# Tuning a nanobody against a Fido domain-containing protein

The target is a bacterial Fido domain-containing protein: MDKALILALYEDVVAASGGVFGVRDEGLLESALARPLNRFLYEGVDDLLELAATYAVGVARNHPFVDGNKRVAFIALGQFLLDNRVILTASDEEATAMMLSVATGAMDIAMLAEWLRLKSVAL

The starting nanobody, numbered sequentially along its chain, is: EVQLVESGGGVVQPGRSLRLSCAASGFTLSDYIMHWVRQAPGKGLEWIGNIWLRGVIIYNPSLKSLVTISRDDSTNTLYLQMNSLRAEDTAIYYCARGGGFSFQVPNPDDAEYWGKGTLVTVSS

Structure prediction before any mutation:
């Protein structure tokens, strides 16, 4: 995952919503972005959708940004899938509801991965 | 009233370049994620890429070496530059206004957020 791209998309998200710009905790951001690779290498996770969900849950729960953490979490997930030739088909309303459930803890990585199987298609 | 009007299509020889335009009215392009999408004869929709509010551009990885998306805010016009055109690039090309901050193709049933398309035919 390209950290510079995620930060550029974050700036766009915050500008559109009028939120407060800033990375609250750089270490938490780096941790969230590193976890999918660590799960692949050391935990034996090779399911693309589970790795994508790891990005989203990591950003949403680590709260590395001042504002927009849920939307950036979903954008990171979508960019990872796109880099692997998968595109999301969920509506913005569906995505918003799902990311709220992730942020509150009602939805974990495995559950989000199963939702993604229903809401994505190969390019 | 929101309107999107594509232009610049036509018949072109393989290997040539073509620039498509999408003139927007009723809204400011830079307030929305804007997409280019195409549909080849008898095929489904293929997402080409999008441009975000502040100008970050994301491409379909299969097409990124062949296309360039740009936007002119002073004329409220979106552009698609296509190079080294091939027969498989024959399609109707649409611009579409995104519904939010996602990489998904806009819902095609929302016709008032899509242009009518411009046909590009790549033929020897």
């Amino acid at each position: 995952m390209d950290k510079a791209l995620i930060l550029a998309l974050y700036e766009d998200v915050v500008a559109a919503s009028g939120g407060v710009f800033g990375v609250r905790d750089e270490g938490l951001l780096e941790s969230a972005l590193a976890r999918p690779l660590n799960r692949f290498l050391y935990e034996g996770v090779d399911d693309l959708l589970e790795l994508a969900a790891t990005y989203a849950v990591g950003v949403a729960r680590n709260h590395p940004f001042v504002d927009g953490n849920k939307r950036v979490a979903f954008i990171a997930l979508g960019q990872f899938l796109l880099d692997n030739r998968v595109i999301l088909t969920a509506s913005d309303e569906e995505a918003t509801a799902m990311m709220l459930s992730v942020a509150t803890g009602a939805m974990d990585i495995a559950m989000l991965a199963e939702w993604l199987r229903l809401k994505s298609v190969a390019l | 009233e929101v309107q999107l009007v594509e232009s610049g299509g036509g018949v072109v020889q393989p290997g040539r370049s073509l620039r498509l335009s999408c003139a927007a009215s009723g809204f400011t392009l830079s307030d929305y994620i804007m997409h280019w999408v195409r549909q080849a004869p008898g095929k489904g929709l293929e997402w080409i890429g999008n441009i975000w509010l502040r100008g970050v551009i994301i491409y379909n990885p299969s097409l990124k070496s062949l296309v360039t998306i740009s936007r002119d805010d002073s004329t409220n016009t979106l552009y698609l530059q296509m190079n080294s055109l091939r027969a498989e690039d024959t399609a109707i090309y649409y611009c579409a206004r995104g519904g939010g901050f996602s990489f998904q193709v806009p819902n095609p049933d929302d016709a008032e957020y899509w242009g009518k398309g411009t046909l590009v035919t790549v033929s020897s």

Nothing here is measured: every structure and every effect on binding is a computed prediction.

## The binder's CDR2 and CDR3 loops

Is the L53->W, F101->Y variant predicted to bind less well than the starting design? Yes, far weaker binding is predicted. At the start, L53 in CDR2 rests against target A16 and hydrogen-bonds through its backbone to target D12, while F101 in CDR3 leans on target R71. The variant cannot be placed reliably on the target, so no new contacts explain the loss.

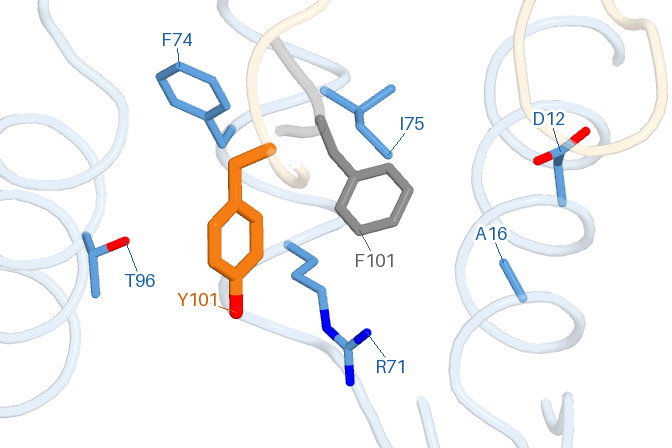
F101->Y near target R71, F74 and I75, with the old side chain gray, the new one orange and target residues blue. In every panel, a dashed line is a polar contact in that particular model; the discussion ignores those that don't recur across predictions.

What is the expected outcome of L53->N with R54->F? Binding is likely much impaired relative to the start. Both original residues make backbone hydrogen bonds to target D12, and R54 lies against target E11 and D12. Removing a positive charge from this acidic patch may hurt, but the variant's position is uncertain and neither mutation is tested alone.

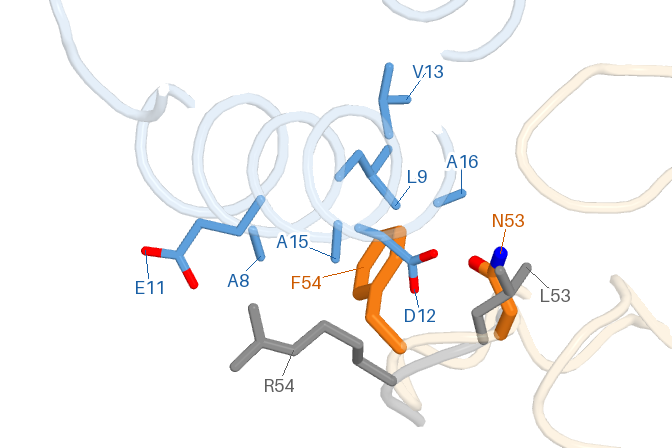
L53->N and R54->F near target E11, D12 and A16, with the variant laid onto the earlier pose.

Do V56->A and G99->N leave the predicted affinity intact? Yes, it is about the same, and the start is retained. V56 touches target L9, whereas the smaller alanine only grazes target A8 and L9. Binder I58 moves from target L5 to L9, perhaps compensating. Position 99 hardly reaches target D92 with either residue.

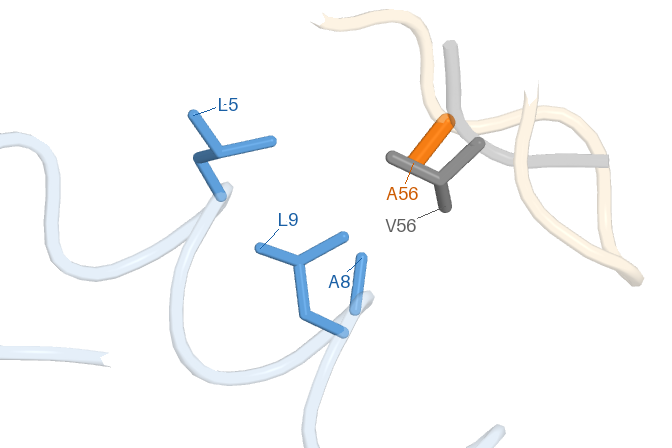
V56->A beside target L5, A8 and L9.

Is weaker binding expected from G100->H? Yes, the variant is predicted to bind less well than the start. Histidine keeps glycine's backbone hydrogen bond to target D92. Elsewhere some contacts form, while binder P61 leaves target L82, and these changes do not clearly explain the decline.

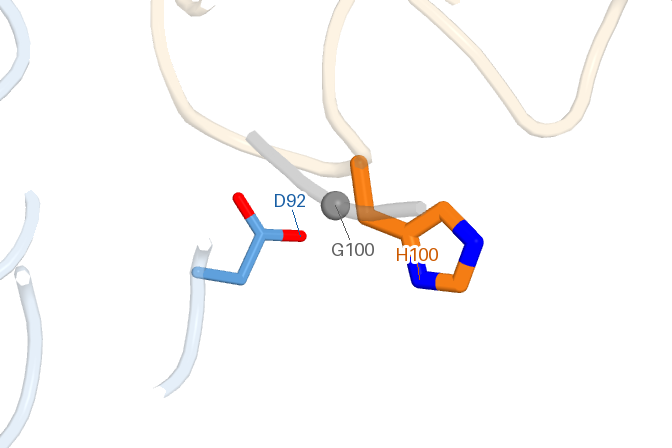
G100->H beside target D92.

How is F103->M expected to compare with the start? Binding is likely comparable, so the start stays. Phenylalanine lies across I75, G78 and Q79 on a target helix, and methionine keeps the contacts with G78 and Q79. A flexible hydrophobic chain apparently serves here as well as a ring.

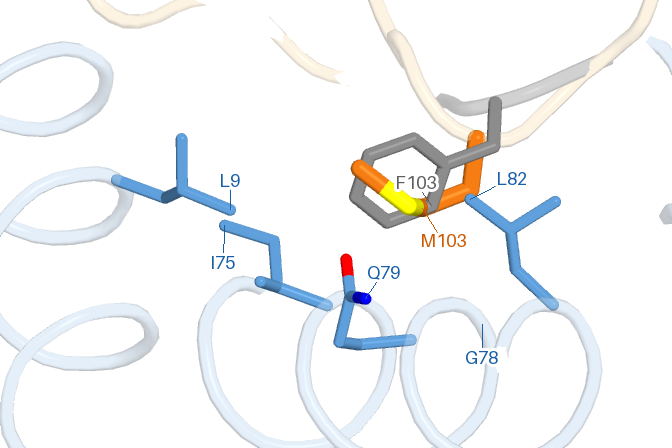
F103->M against target I75, G78 and Q79.

Does the predicted affinity survive W52->P with L53->I? No, it drops far below that of the start. W52 spans target L9, D12 and I75, next to the contacts of binder L53 with target D12 and A16. Proline removes that broad surface and restricts the backbone, a plausible cause, although the variant has no dependable placement and isoleucine may contribute.

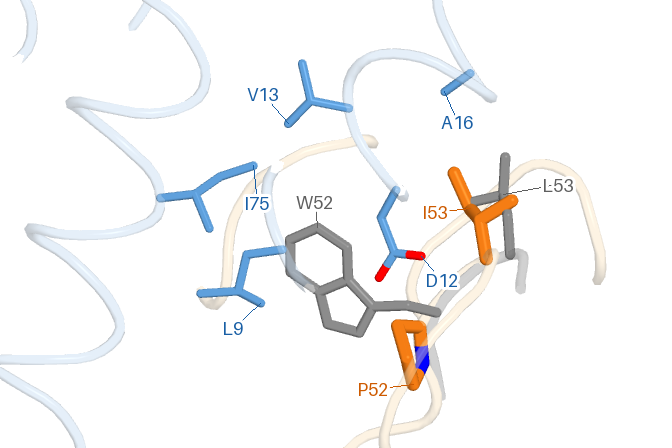
W52->P and L53->I near target L9, D12, A16 and I75.

Is the G100->P, F103->M variant expected to bind less well than the start? No, better binding is predicted, and this becomes the best design so far. Proline sits against target D92 in place of glycine's backbone hydrogen bond, and M103 again touches target G78 and Q79. Binder N60 gains contact with target L123, and binder Q104 with target F74. Since F103->M alone is neutral, the gain seems to need proline, which may stiffen the loop in a useful shape.

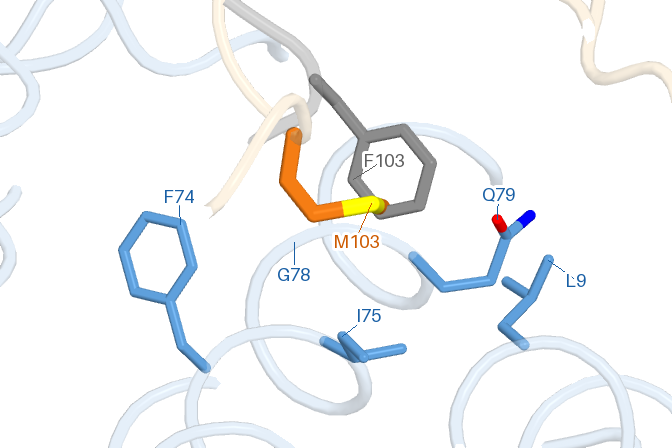
F103->M near target F74, I75, G78 and Q79.

What outcome is expected for W52->I with F101->Y? Binding is likely far poorer than for the best design so far. In that design, W52 covers target L9, D12, V13 and I75, and F101 meets target R71, F74 and T96. Isoleucine may be too small to replace tryptophan, but no trustworthy complex emerges and the two mutations cannot be separated.

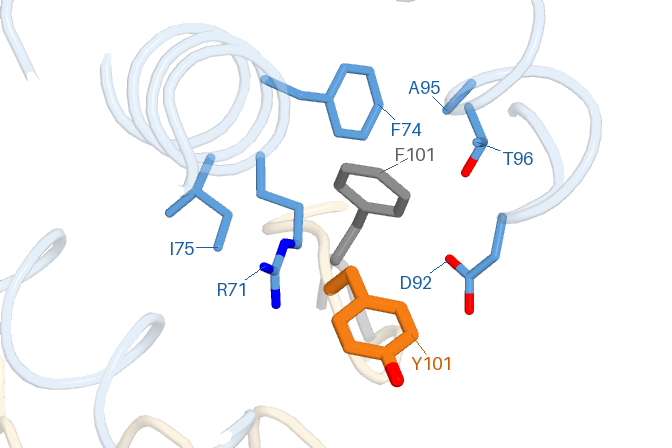
F101->Y among target R71, F74 and T96.

## Around target D12 and F74

Does L53->R leave the predicted affinity unchanged? No, it rises greatly, and the mutation is carried forward. Arginine preserves leucine's backbone hydrogen bond to target D12 and its contacts with target D12 and A16, then adds a salt bridge to D12. Its long stem can stand in for leucine while its charged tip pairs with the acid. That probably outweighs the contacts lost between binder P61 and target L82, and between binder P100 and target D92.

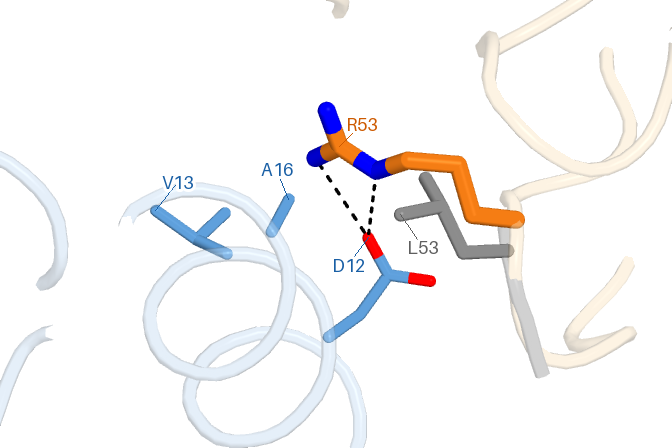
L53->R beside target D12, V13 and A16.

Is the R53->L, Q104->F variant predicted to bind less well than the best design so far? Yes, much weaker binding is expected. Restoring leucine gives up the salt bridge and reverses the previous trial's large gain. Q104 hydrogen-bonds to target D92 and the backbone of target A90, which a phenylalanine side chain cannot do. The ring instead settles on target G78, Q79, L82 and L88, while binder M103 loses its hold on G78 and Q79.

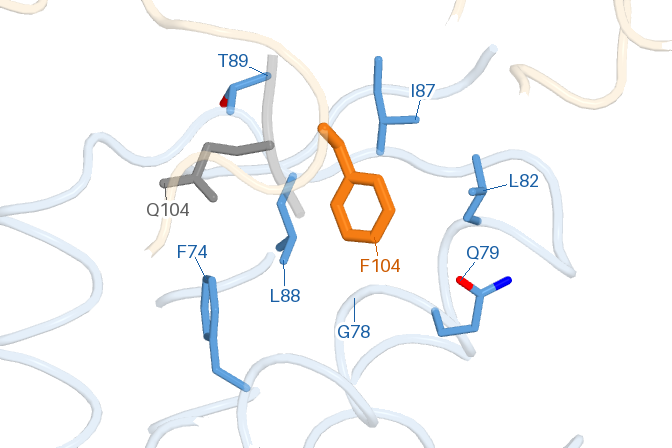
Q104->F near target G78, Q79, L82 and L88.

What binding outcome is expected from R53->H with F101->Q? It is likely much impaired relative to the best design so far. Histidine still touches target D12 and A16, but offers D12 a hydrogen bond in place of the salt bridge, as fits a mostly uncharged side chain. Glutamine only brushes target S17 and R71, where F101 rests on target R71 and F74. Either loss could matter.

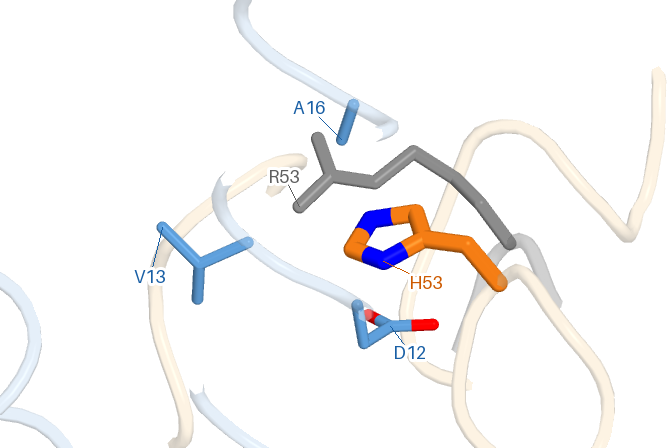
R53->H beside target D12, V13 and A16.

Does W52->F keep the predicted affinity intact? No, it falls sharply. Phenylalanine retains contact with target L9 and D12 but misses V13 and I75, which tryptophan also reaches. With only one mutation in this trial, the inference is fairly direct: this largely hydrophobic surface seems to need the reach of tryptophan's double ring.

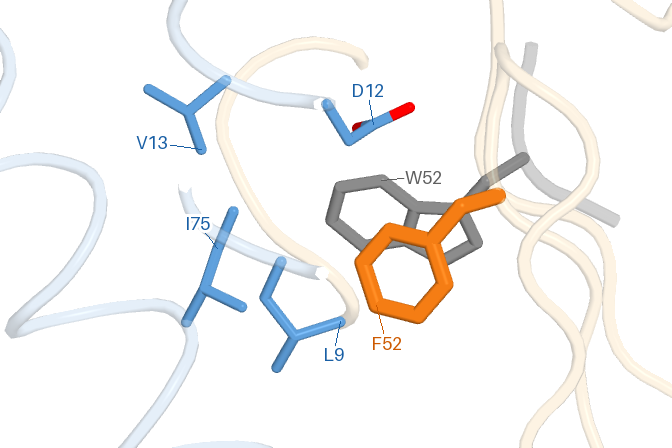
W52->F against target L9, D12, V13 and I75.

Is weaker binding expected for W52->R with Q104->F? Yes, it is predicted to be far weaker than for the best design so far. Arginine forms a salt bridge with target D12 but, like phenylalanine at this position, misses target V13 and I75. F104 touches target F74, L88 and A90 without glutamine's hydrogen bonds. An extra charge pair apparently cannot repay these combined losses.

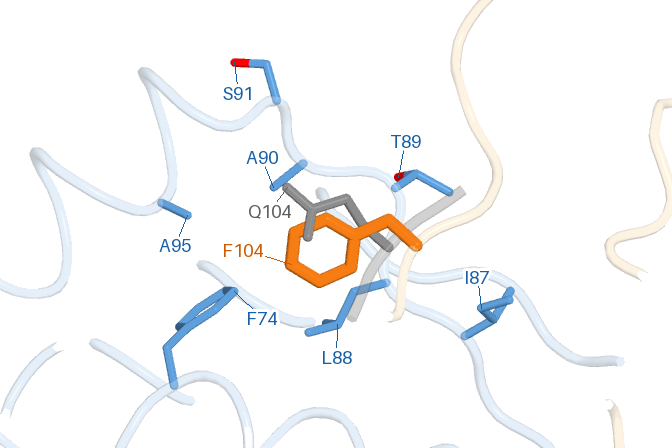
Q104->F near target F74, L88 and A90.

How are R53->G and G99->L expected to fare together? Binding is likely far below that of the best design so far. Glycine removes the side chain that pairs with target D12, and leucine adds bulk at a position that only skims target D92. The lost salt bridge is a reasonable suspect, but the modelled arrangement is too uncertain to confirm it.

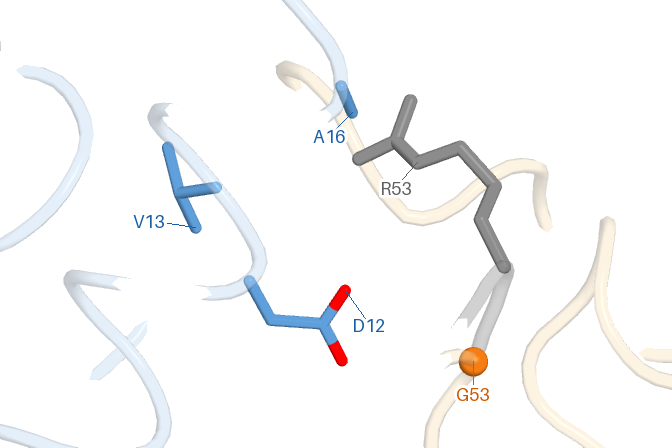
R53->G beside target D12, V13 and A16.

## CDR3 and the target surface from K70 to M99

Does D110->K preserve the predicted affinity? Yes, it stays about level, and the mutation is not carried forward. D110 sits near the like-charged target D92, whereas lysine touches target S91. Relieving that repulsion might seem helpful, and the contacts do not explain why no benefit appears.

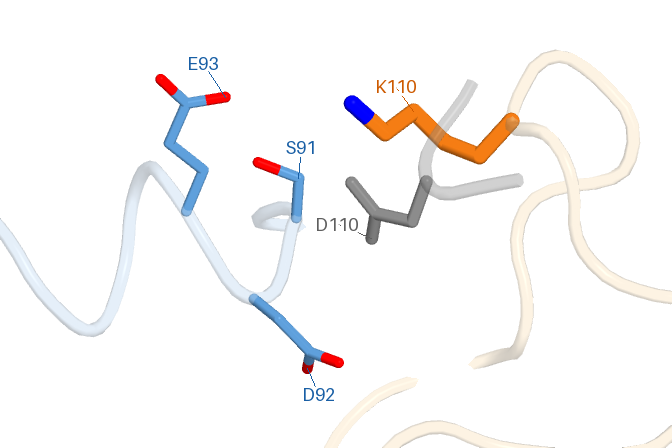
D110->K near target S91, D92 and E93.

Is the I58->L, P106->Y variant expected to bind less well than the best design so far? No, better binding is predicted, and both mutations are kept. Leucine retains isoleucine's contact with target L5 but not L9. P106 has no consistent partner, whereas tyrosine lies on target F74, G78 and L82 and hydrogen-bonds to target Q79 and the backbones of I75 and Q79. The binder also shifts, with its F101 leaving target R71 and F74 and its M103 reaching R71.

Tyrosine looks well suited, since target G78 has no side chain and leaves room for a ring against the helix. Still, no trial separates its effect from that of leucine.

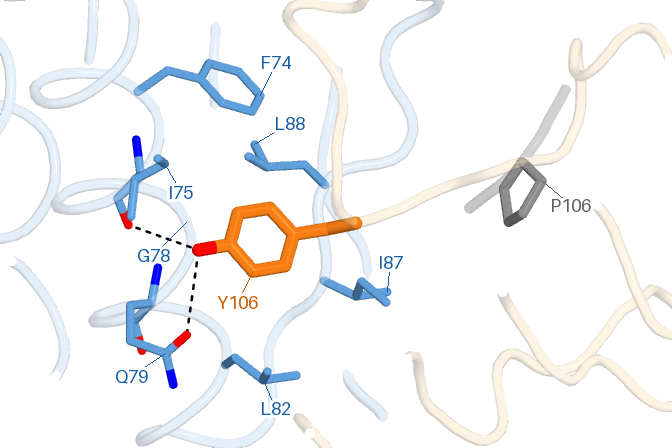
P106->Y against target F74, G78, Q79 and L82, with the old binder laid onto the new pose.

What is the expected result of Q104->F with Y106->I? Binding is likely much impaired relative to the best design so far. F104 trades glutamine's hydrogen bonds with target A90 and D92 for contact with target L82, I87 and L88. I106 meets target I87 and T89, abandoning tyrosine's site on the helix. The binder shifts, and its M103 loses target R71, D92 and A95. Hydrophobic contact alone seems a poor substitute for this pair's hydrogen bonds and fit.

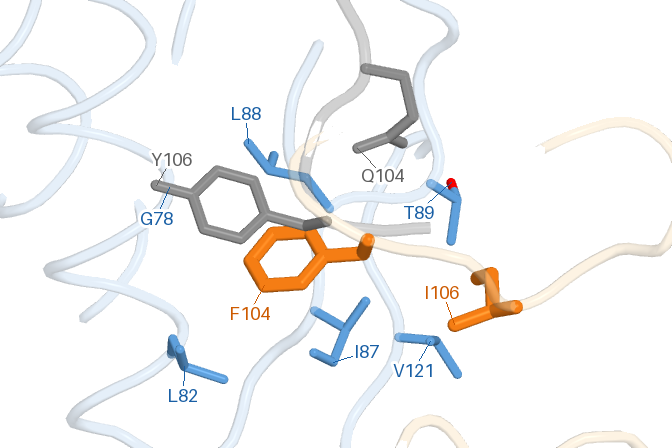
Q104->F and Y106->I near target L82, I87, L88 and T89, with the old binder laid onto the new pose.

Do R53->N and M103->D leave the predicted affinity intact? No, it drops steeply. Asparagine keeps the backbone hydrogen bond to target D12 but loses the salt bridge and the contact with target A16. M103 by now nestles among target K70, R71, F74, A95, T96 and M99, while the short, negative aspartate touches only target D92, itself an acid. Both mutations plausibly contribute.

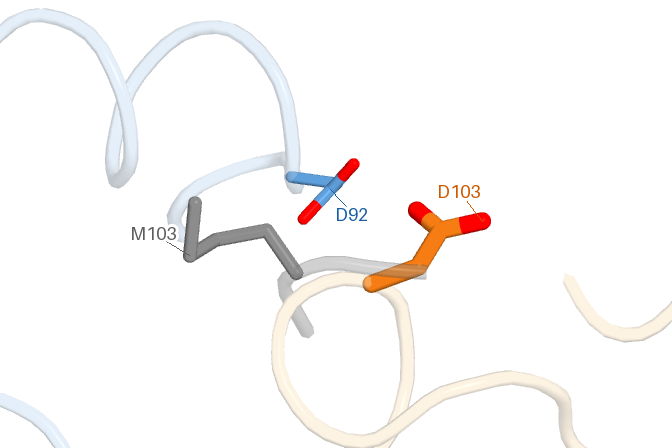
M103->D beside target D92, with the old binder laid onto the new pose.

## The whole interface

The best design overall carries L53->R, I58->L, G100->P, F103->M and P106->Y. It is predicted to bind far better than the start, with a confidently modelled interface.

Its sequence is: EVQLVESGGGVVQPGRSLRLSCAASGFTLSDYIMHWVRQAPGKGLEWIGNIWRRGVILYNPSLKSLVTISRDDSTNTLYLQMNSLRAEDTAIYYCARGGPFSMQVYNPDDAEYWGKGTLVTVSS

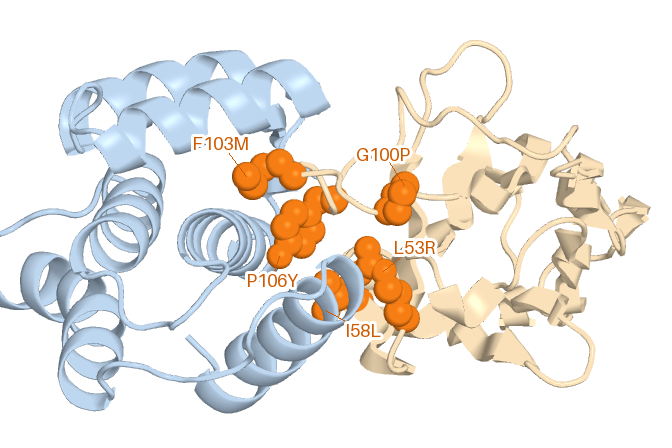
The final complex, with the target pale blue, the binder pale orange and the side chains that differ from the start as orange spheres.

In CDR2, the predictions favor tryptophan at binder position 52, reaching across target L9, V13 and I75, and arginine at 53, pairing with target D12. Single mutations support both choices. Binder R54 adds a salt bridge to target E11, and the hydrophobic V56 and L58 cover target L9 and L5. The framework takes part too, with binder W47 and P61 around target L82.

In CDR3, they favor proline at 100, a hydrophobic chain such as methionine at 103, glutamine at 104 to hydrogen-bond near target A90 and D92, and tyrosine at 106 against the helix bearing target G78. These preferences are less certain because they rest mostly on paired mutations.

The predictions argue against shrinking binder W52, removing the positive charge at 53 or placing histidine at 100. Tyrosine or glutamine at 101, aspartate at 103 and phenylalanine at 104 also deserve caution, although each appears only alongside another suspect mutation.